Researcher: The target is a cyanobacterial protein containing the MpsC domain of the Na+-translocating membrane potential-generating system, or possibly just one domain of it.

Target sequence: MEIPKPTKGQLERNLSQRIQGLYRSYLESQPAEVACQIFDNKIAIVLDNFMTRPVQLLAEQGKRELAQQVRFNLNKALEPQLKALIEEVVGVPVIDWLSDAKLESGHIGTIAILAATPELGQEASTTAVKSEKAIADGDE

Starting minibinder, 74 residues: NSALYRRLAAAEYMIEQLDELIELFRRELEAEREENGSDSPDARVFEQVIEALESRKRKAERFRAEVAARIAAQ

Co-folded model of the target and the binder:
């Protein structure tokens, strides 16, 4: 008996939910939105800013440079756990990581490069082009 | 090498990064007190930042201990 492979959408929603939980658990502040998109062997992740207690304290006192340094360091500190989470969810290793933060808008953007394309099931409501791809891959 | 060992290493990295931030603000606090006294508003801010970072560090340490216990039970 074969365990069904998740659809692309199921993986993306799982990632988004798990990422929000990670930020909530470790930083007690979660992004309002996390957008994840898997394409080929890559994942694009965009999330809005988070405001932790230390960052808020510094920002309120006009210590902008220190606030940004704390934000940067906390985000960097979370990256190994984020990479591990991605690997757990998508089932393939992360081999490269490209990330940046836009301080004015509060967005953090990441491209994770995977060792391989994740194995995906087909979404039930979209069959035409995708079923040809699934047939080529799934001769079992 | 299991996912638990990777989570342990990630937790240890988080603690290390928090320690670096705490050390930074301890130096900022010491310099501020020497320059402007203990009643300085900036010294108060740095004290509160250190407290918030130490709170985060204690949580990270609890998580690390939980993962370590799971590894030991294998």
């Amino acid at each position: 008996m074969e365990i069904p492979k998740p659809t692309k959408g199921q993986l993306e929603r799982n990632l988004s939910q798990r990422i929000q939980g990670l930020y909530r658990s470790y930083l007690e502040s979660q992004p309002a939105e996390v957008a994840c998109q898997i394409f080929d062997n890559k994942i694009a992740i965009v999330l809005d800013n988070f405001m932790t207690r230390p960052v808020q304290l510094l920002a309120e006192q006009g210590k902008r440079e220190l606030a940004q340094q704390v934000r940067f360091n906390l985000n960097k500190a979370l990256e190994p756990q984020l990479k591990a989470l991605i690997e757990e969810v998508v089932g393939v290793p992360v081999i490269d990581w490209l990330s940046d933060a836009k301080l004015e808008s509060g967005h953090i953007g990441t491209i994770a490069i995977l060792a391989a394309t994740p194995e995906l099931g087909q979404e039930a409501s979209t069959t035409a082009v995708k079923s040809e791809k699934a047939i080529a891959d799934g001769d079992e | 090498n299991s996912a638990l060992y990777r989570r342990l290493a990630a937790a240890e990295y988080m603690i290390e990064q928090l320690d670096e931030l705490i050390e930074l603000f301890r130096r900022e606090l010491e310099a501020e007190r020497e320059e402007n006294g203990s009643d300085s508003p900036d010294a108060r801010v740095f004290e509160q930042v250190i407290e918030a970072l130490e709170s985060r560090k204690r949580k990270a340490e609890r998580f690390r201990a939980e993962v370590a216990a799971r590894i030991a039970a294998q």

How does the binder sit?

Modeller: All the structures and binding outcomes here come from prediction, not measurement. The binder lays two helices against a mostly helical surface. Its first helix runs from the target's E87 and E88, past A77 and L74, to L66. The second returns past the target's K63, L58 and P54 to Y26 and the loop residue E28. We compare each design with the best so far, the reference.

Researcher: Take F46N/Q48I, on the binder's second helix. F46 rests against the target's L58 and L66, and Q48 against L57.

Modeller: Predicted binding is greatly reduced, and the binder cannot be placed reliably. A small polar asparagine is probably a poor partner for leucines, though the mutations' effects can't be separated.

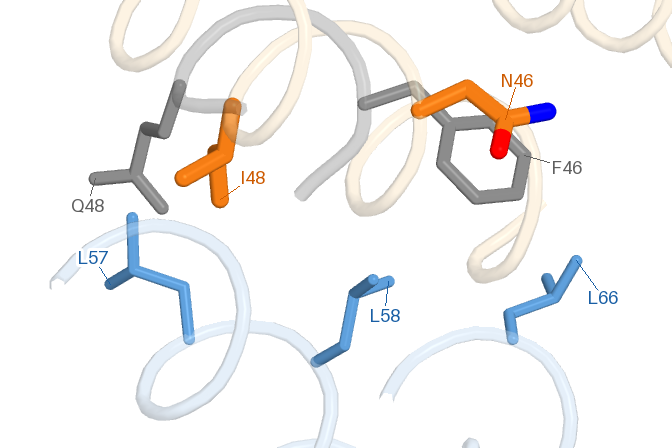
F46N/Q48I near the target's L57, L58 and L66, with old side chains gray, new ones orange and target residues blue. Here and below, any dashes link polar atoms that lie close in one sampled model; some don't hold up in repeat predictions, and the text doesn't count them.

Researcher: What about L18N? The binder's L18, in the first helix, only grazes the target's L74.

Modeller: That brings a large predicted loss, with no dependable pose. So little contact hardly explains it. L18 may support the binder's own fold, which asparagine, polar and a weak helix former, would unsettle.

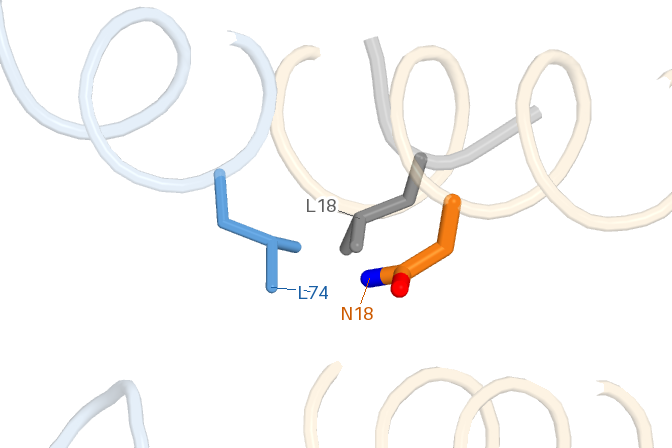
L18N beside the target's L74.

Researcher: And R7F/F63Y? The binder's R7 forms a salt bridge with the target's E88 but lies near the like-charged R18. Its F63 touches the target's Y26.

Modeller: Predicted binding is essentially unchanged, so the reference stays. F7 lies against the target's A84, L85 and E88, and Y63 still meets Y26. Nonpolar contact and relief from repulsion may offset the lost salt bridge.

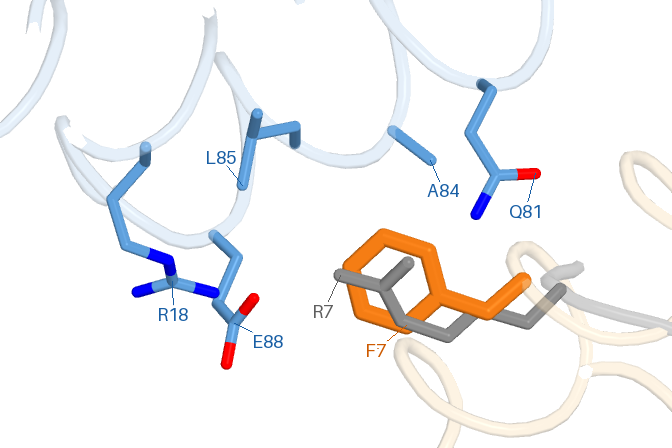
R7F among the target's R18, A84, L85 and E88.

Researcher: How does F46S fare, replacing the ring that covers the target's L58 and L66?

Modeller: Predicted affinity falls. Serine makes no lasting contact with the target. As a single mutation, this points directly to the value of a large nonpolar side chain over those leucines.

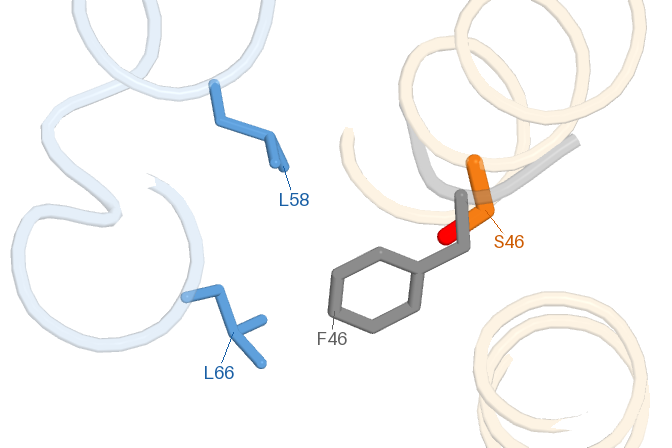
F46S opposite the target's L58 and L66.

Researcher: Consider L18V/L21F. The binder's L18 skims the target's L74, while L21 nestles against V70, N73 and L74.

Modeller: Predicted affinity falls sharply, and the pose is too uncertain to read. Both replacements are hydrophobic, so shape may matter: valine is shorter and less suited to helices, and phenylalanine is bulkier. Either could be responsible.

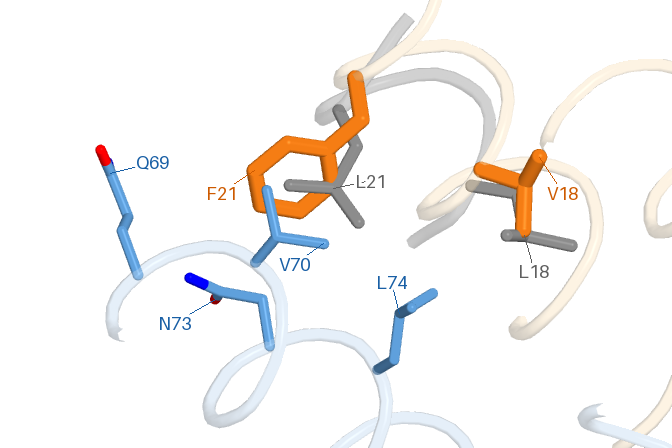
L18V/L21F near the target's V70, N73 and L74.

Researcher: What does F25R do? The binder's F25 sits against the target's L58, L66 and V70.

Modeller: It gives a predicted loss. Arginine keeps V70 but loses both leucines. A flexible, charged side chain probably covers this oily patch less well than a phenyl ring.

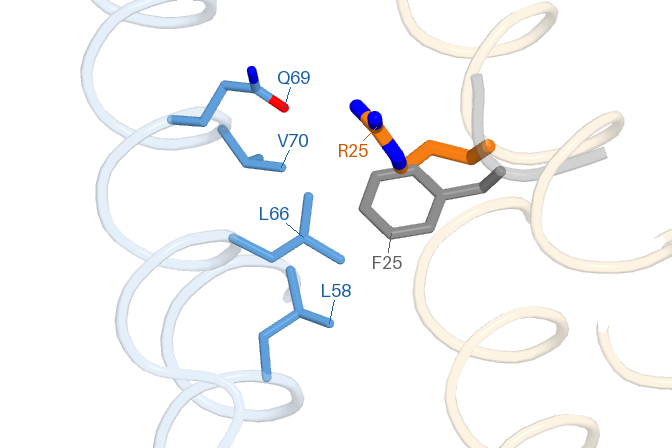
F25R facing the target's L58, L66 and V70.

Researcher: Now R6K/Y13Q, in the first helix. R6 pairs with the target's E87, and Y13 lies over A77 and P80.

Modeller: Predicted binding is improved, and this becomes the reference. K6 has no steady partner here. Q13 keeps A77 and P80 and adds a hydrogen bond to the target's K76 backbone. The binder's Q17 also reaches K76, and its E20 hydrogen-bonds to N73. These added contacts may help, but neither mutation can take the credit alone.

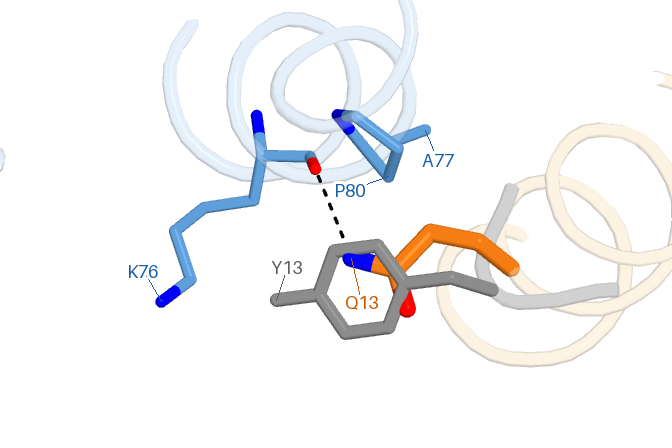
Y13Q beside the target's K76, A77 and P80.

Researcher: From there, Q48R/R56K? The binder's Q48 touches the target's L57. R56 leans on L27, hydrogen-bonds to the backbone of Y26 and L27, and forms a salt bridge with E28.

Modeller: Predicted affinity decreases steeply. R48 still touches L57. K56 keeps its L27 and E28 interactions and reaches T52 and P54, but loses the Y26 hydrogen bond. Elsewhere some contacts appear, while the binder's F46 leaves L58 and the new Q17 and E20 contacts vanish. Those losses may contribute, but the cause is unclear.

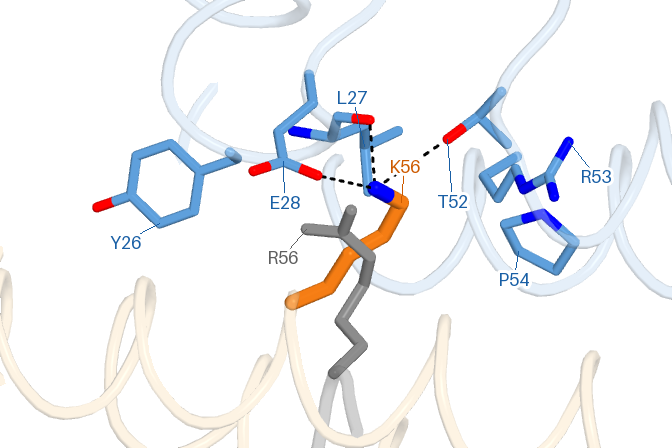
R56K near the target's Y26, L27, E28, T52 and P54.

Researcher: What happens with E20G/F25Y? The binder's E20 hydrogen-bonds to the target's N73, and F25 covers L58, L66 and V70.

Modeller: The predicted loss is large. G20 offers no stable contact, Y25 loses L66, and the binder's Q13 and Q17 give up hydrogen bonds. Glycine could loosen the helix, and tyrosine's hydroxyl may sit poorly among nonpolar residues.

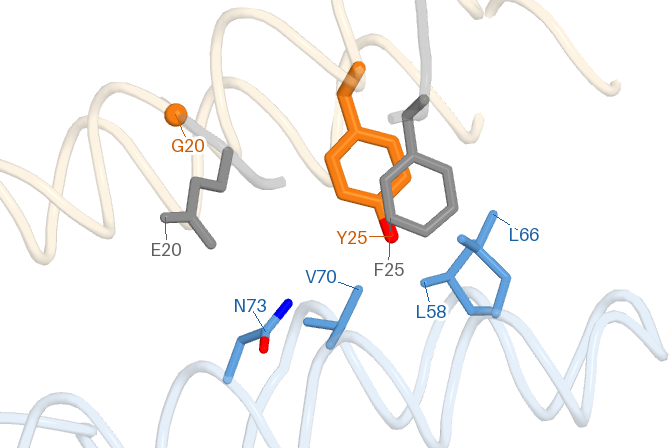
E20G/F25Y near the target's L58, L66, V70 and N73.

Researcher: How about A52Y? That small second-helix residue touches the target's R53 and P54.

Modeller: Predicted affinity rises, making this the reference, with R6K/Y13Q retained. Y52 lies against P54 and hydrogen-bonds to the target's L27 backbone, apparently spanning a gap that alanine cannot. Along the first helix, the binder's R7, A10 and M14 gain contacts while Q13 and Q17 lose some.

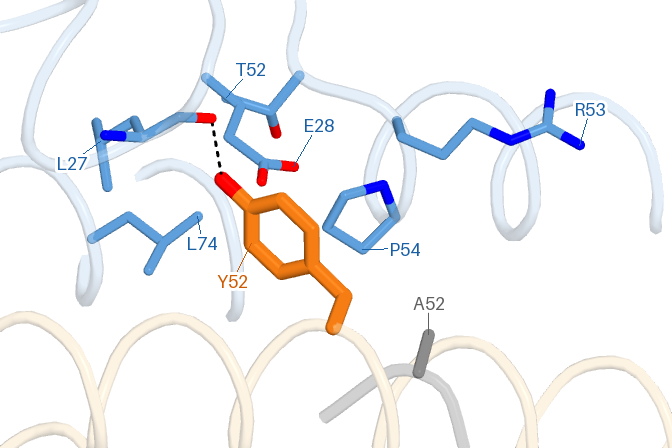
A52Y near the target's L27, R53 and P54.

Researcher: Then F46Y/R56F? The binder's F46 covers the target's L58 and L66. R56 now contacts L27 and E28, with the E28 salt bridge and a hydrogen bond to the Y26 backbone.

Modeller: Predicted binding is reduced. Y46 keeps both leucines, and F56 touches L27, E28, P54 and L74, but cannot make arginine's polar bonds. The binder's D42 also loses a hydrogen bond to Q61. The missing bonds may be the cost, or the hydroxyl at 46 may be.

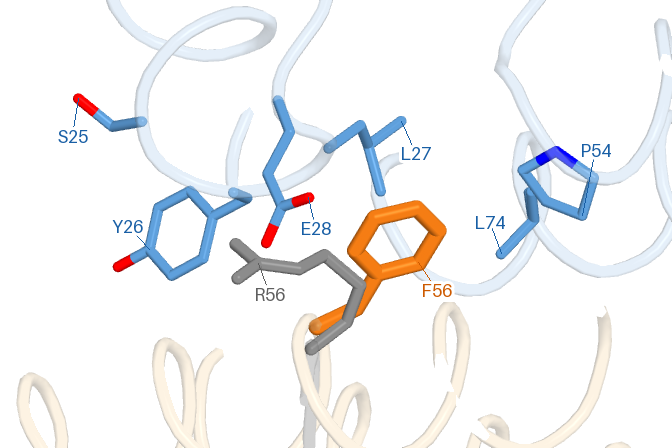
R56F among the target's Y26, L27, E28, P54 and L74.

Researcher: What of A11L/L21Y? The binder's A11 just brushes the target's Q81, and L21 fits against V70, N73 and L74.

Modeller: Predicted affinity drops substantially. L11 reaches Y26 and Q81, but Y21 retains only N73, and the binder's F25 and F46 both lose L58. The extra bulk may prop the helices away from the hydrophobic surface.

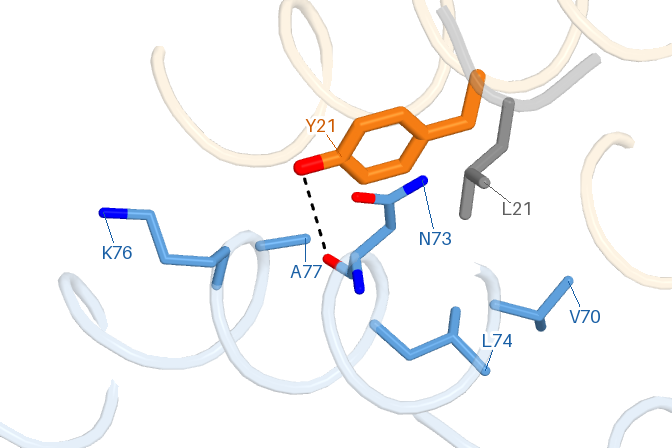
L21Y beside the target's V70, N73 and L74.

Researcher: And V45E/S55E, on the second helix? V45 touches the target's L57, L58 and Q61, while S55 hardly meets E28.

Modeller: That is a heavy predicted loss. E45 loses L58, as does the binder's V49, and E55 puts negative charge near the target's E28. Charge beside leucines and repulsion at the loop are both plausible causes.

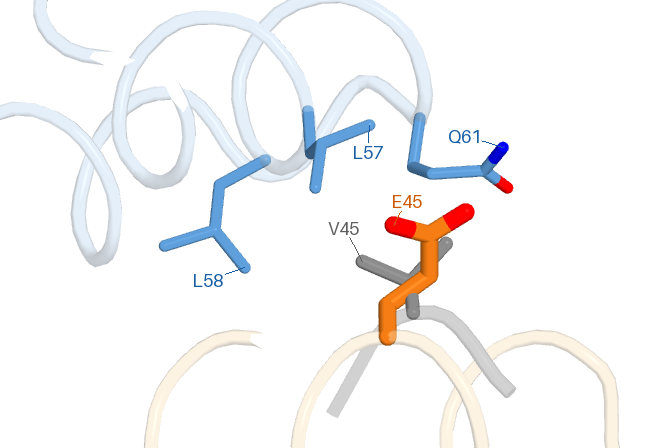
V45E near the target's L57, L58 and Q61.

Researcher: Take M14Q/V45F. The binder's M14 sits among the target's Y26, A77 and L78, and V45 by L57, L58 and Q61.

Modeller: Predicted binding is much reduced, and no trustworthy pose emerges. Glutamine brings polarity to a largely nonpolar site, and phenylalanine may crowd valine's space, but there are no contacts to check either idea against.

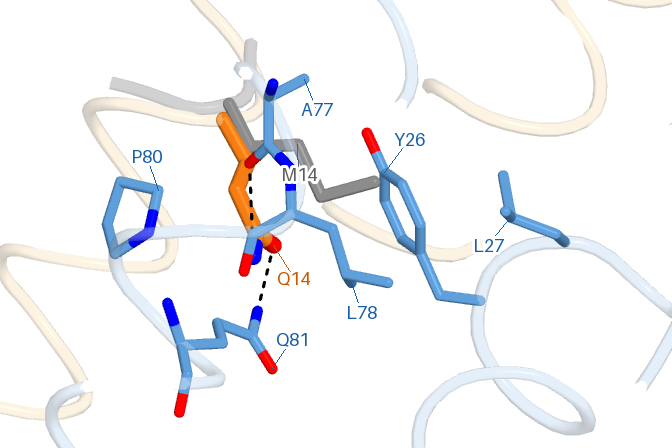
M14Q near the target's Y26, A77 and L78.

Researcher: How does L18W/V49Q turn out? The binder's L18 is at the fringe of the target's L74, and V49 rests on P54 and L58.

Modeller: Predicted affinity decreases markedly. W18 reaches L27 and L74, and Q49 keeps valine's partners while hydrogen-bonding to the P54 backbone. However, the binder's D42, Q48 and R56 each lose an interaction. The larger side chains may gain local contact at the expense of overall fit.

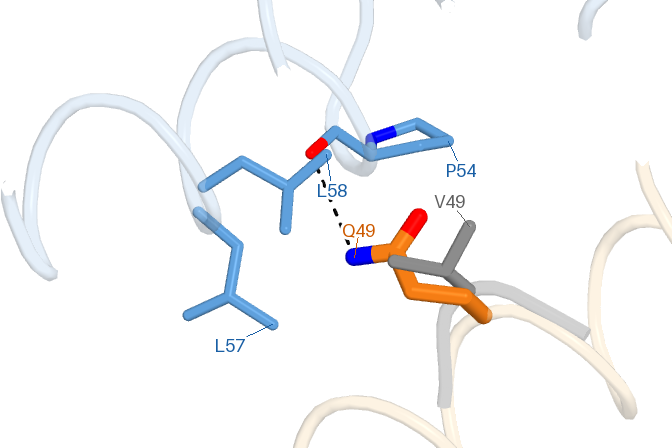
V49Q beside the target's P54 and L58.

Researcher: What about Q17D? In the reference, the binder's Q17 touches the target's A77.

Modeller: Predicted affinity stays about level, and the mutation is not kept. D17 still touches A77, suggesting that this site tolerates a shorter, charged side chain.

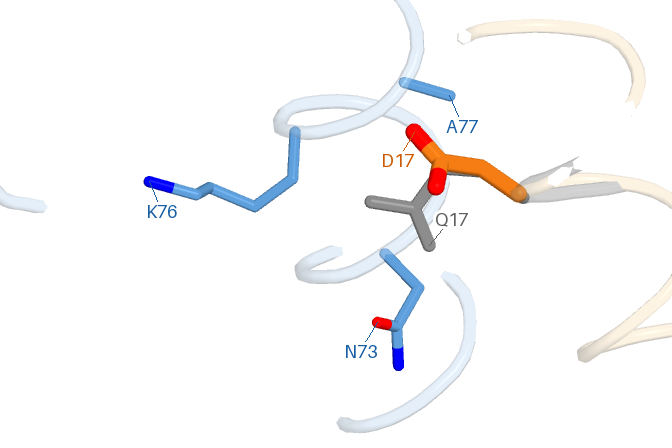
Q17D next to the target's A77.

Researcher: Consider M14E/L21E. The binder's M14 contacts the target's Y26, A77 and L78, and L21 contacts V70, N73 and L74.

Modeller: Predicted affinity falls a long way, and the binder shifts position. E14 hydrogen-bonds to Y26 and Q81, and E21 to N73, but they lose L78, V70 and L74, and the binder's F25 leaves L66. The new bonds probably cannot repay the lost hydrophobic contact and the cost of drawing charges out of water.

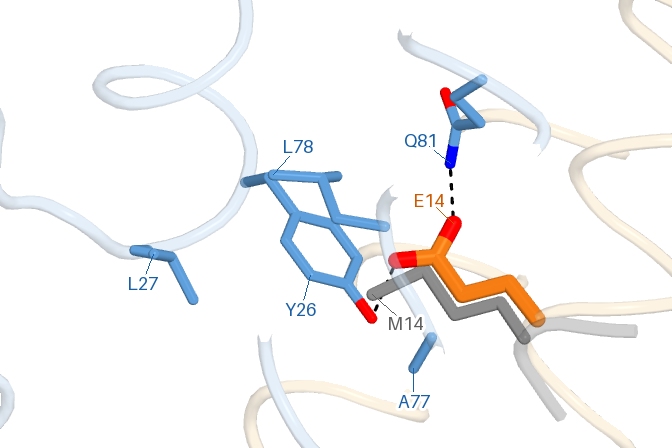
M14E among the target's Y26, A77, L78 and Q81.

Researcher: And Y52H/R56Y? The binder's Y52 touches the target's P54 and bonds to the L27 backbone. R56 meets L27, bonds to the Y26 backbone and pairs with E28.

Modeller: There is a predicted gain, and this becomes the reference. H52 lies against R53 and P54. Y56 takes over the L27 hydrogen bond and touches L27, E28, P54 and L74. The binder's S55 and K59 gain contacts with E28, and A60 with Y26. Tyrosine reaches the same residues as the earlier F56 and adds a hydrogen bond, which may matter, although the accompanying mutations differ.

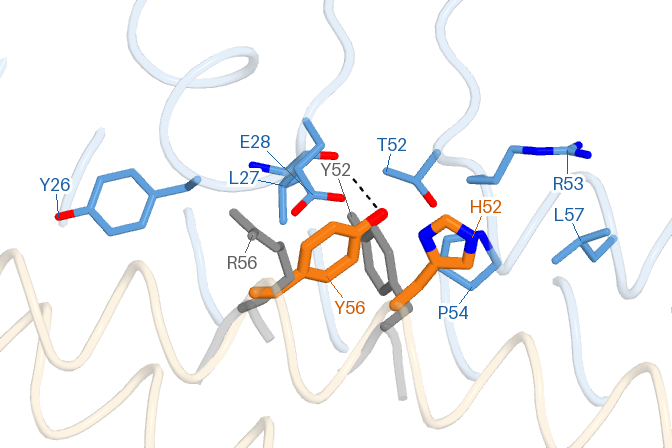
Y52H/R56Y near the target's L27, E28, R53 and P54.

Researcher: What does D42E/V49A do? The binder's D42 forms a salt bridge with the target's K63 and a hydrogen bond with Q61. V49 touches P54 and L58.

Modeller: Predicted binding is strongly reduced. E42 still touches K63 but makes neither polar bond, and A49 no longer reaches L58. Glutamate may be too long for its site, and alanine too short.

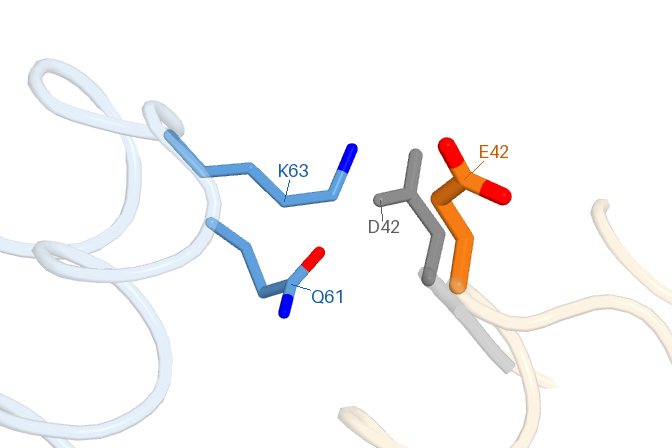
D42E near the target's Q61 and K63.

Researcher: Which design is best overall?

Modeller: The one carrying R6K/Y13Q/A52H/R56Y. Its predicted binding is greatly improved over the start, and its interface is modelled with confidence. There K6 does pair with the target's E87, while Q13 shows no steady contact, so the reason for that early gain remains uncertain.

Final sequence: NSALYKRLAAAEQMIEQLDELIELFRRELEAEREENGSDSPDARVFEQVIEHLESYKRKAERFRAEVAARIAAQ

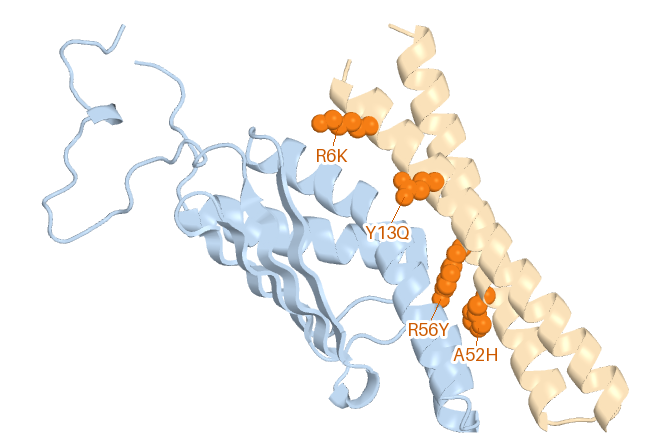
The final complex, with the target pale blue, the binder pale orange and side chains that differ from the start as orange spheres.

Researcher: So what does this target want from a binder?

Modeller: The predictions favor a closely fitted hydrophobic center: the binder's F25 and F46 over the target's L58 and L66, L21 against V70 and L74, M14 by Y26 and L78, and compact valines at 45 and 49. They also favor keeping the binder's L18, despite its slight contact. The evidence is most direct for positions 18, 25 and 46, where single mutations bring predicted losses.

Near the target's L27, E28 and P54, they favor rings that can also hydrogen-bond, with the binder's H52 and Y56 the best pair tried. At the edge, the binder's D42 suits the target's Q61 and K63, while positions 7, 17 and 63 seem more tolerant. The predictions argue against polar, charged or oversized side chains in the hydrophobic center and, less certainly, against glycine in mid-helix or negative charge beside the target's E28.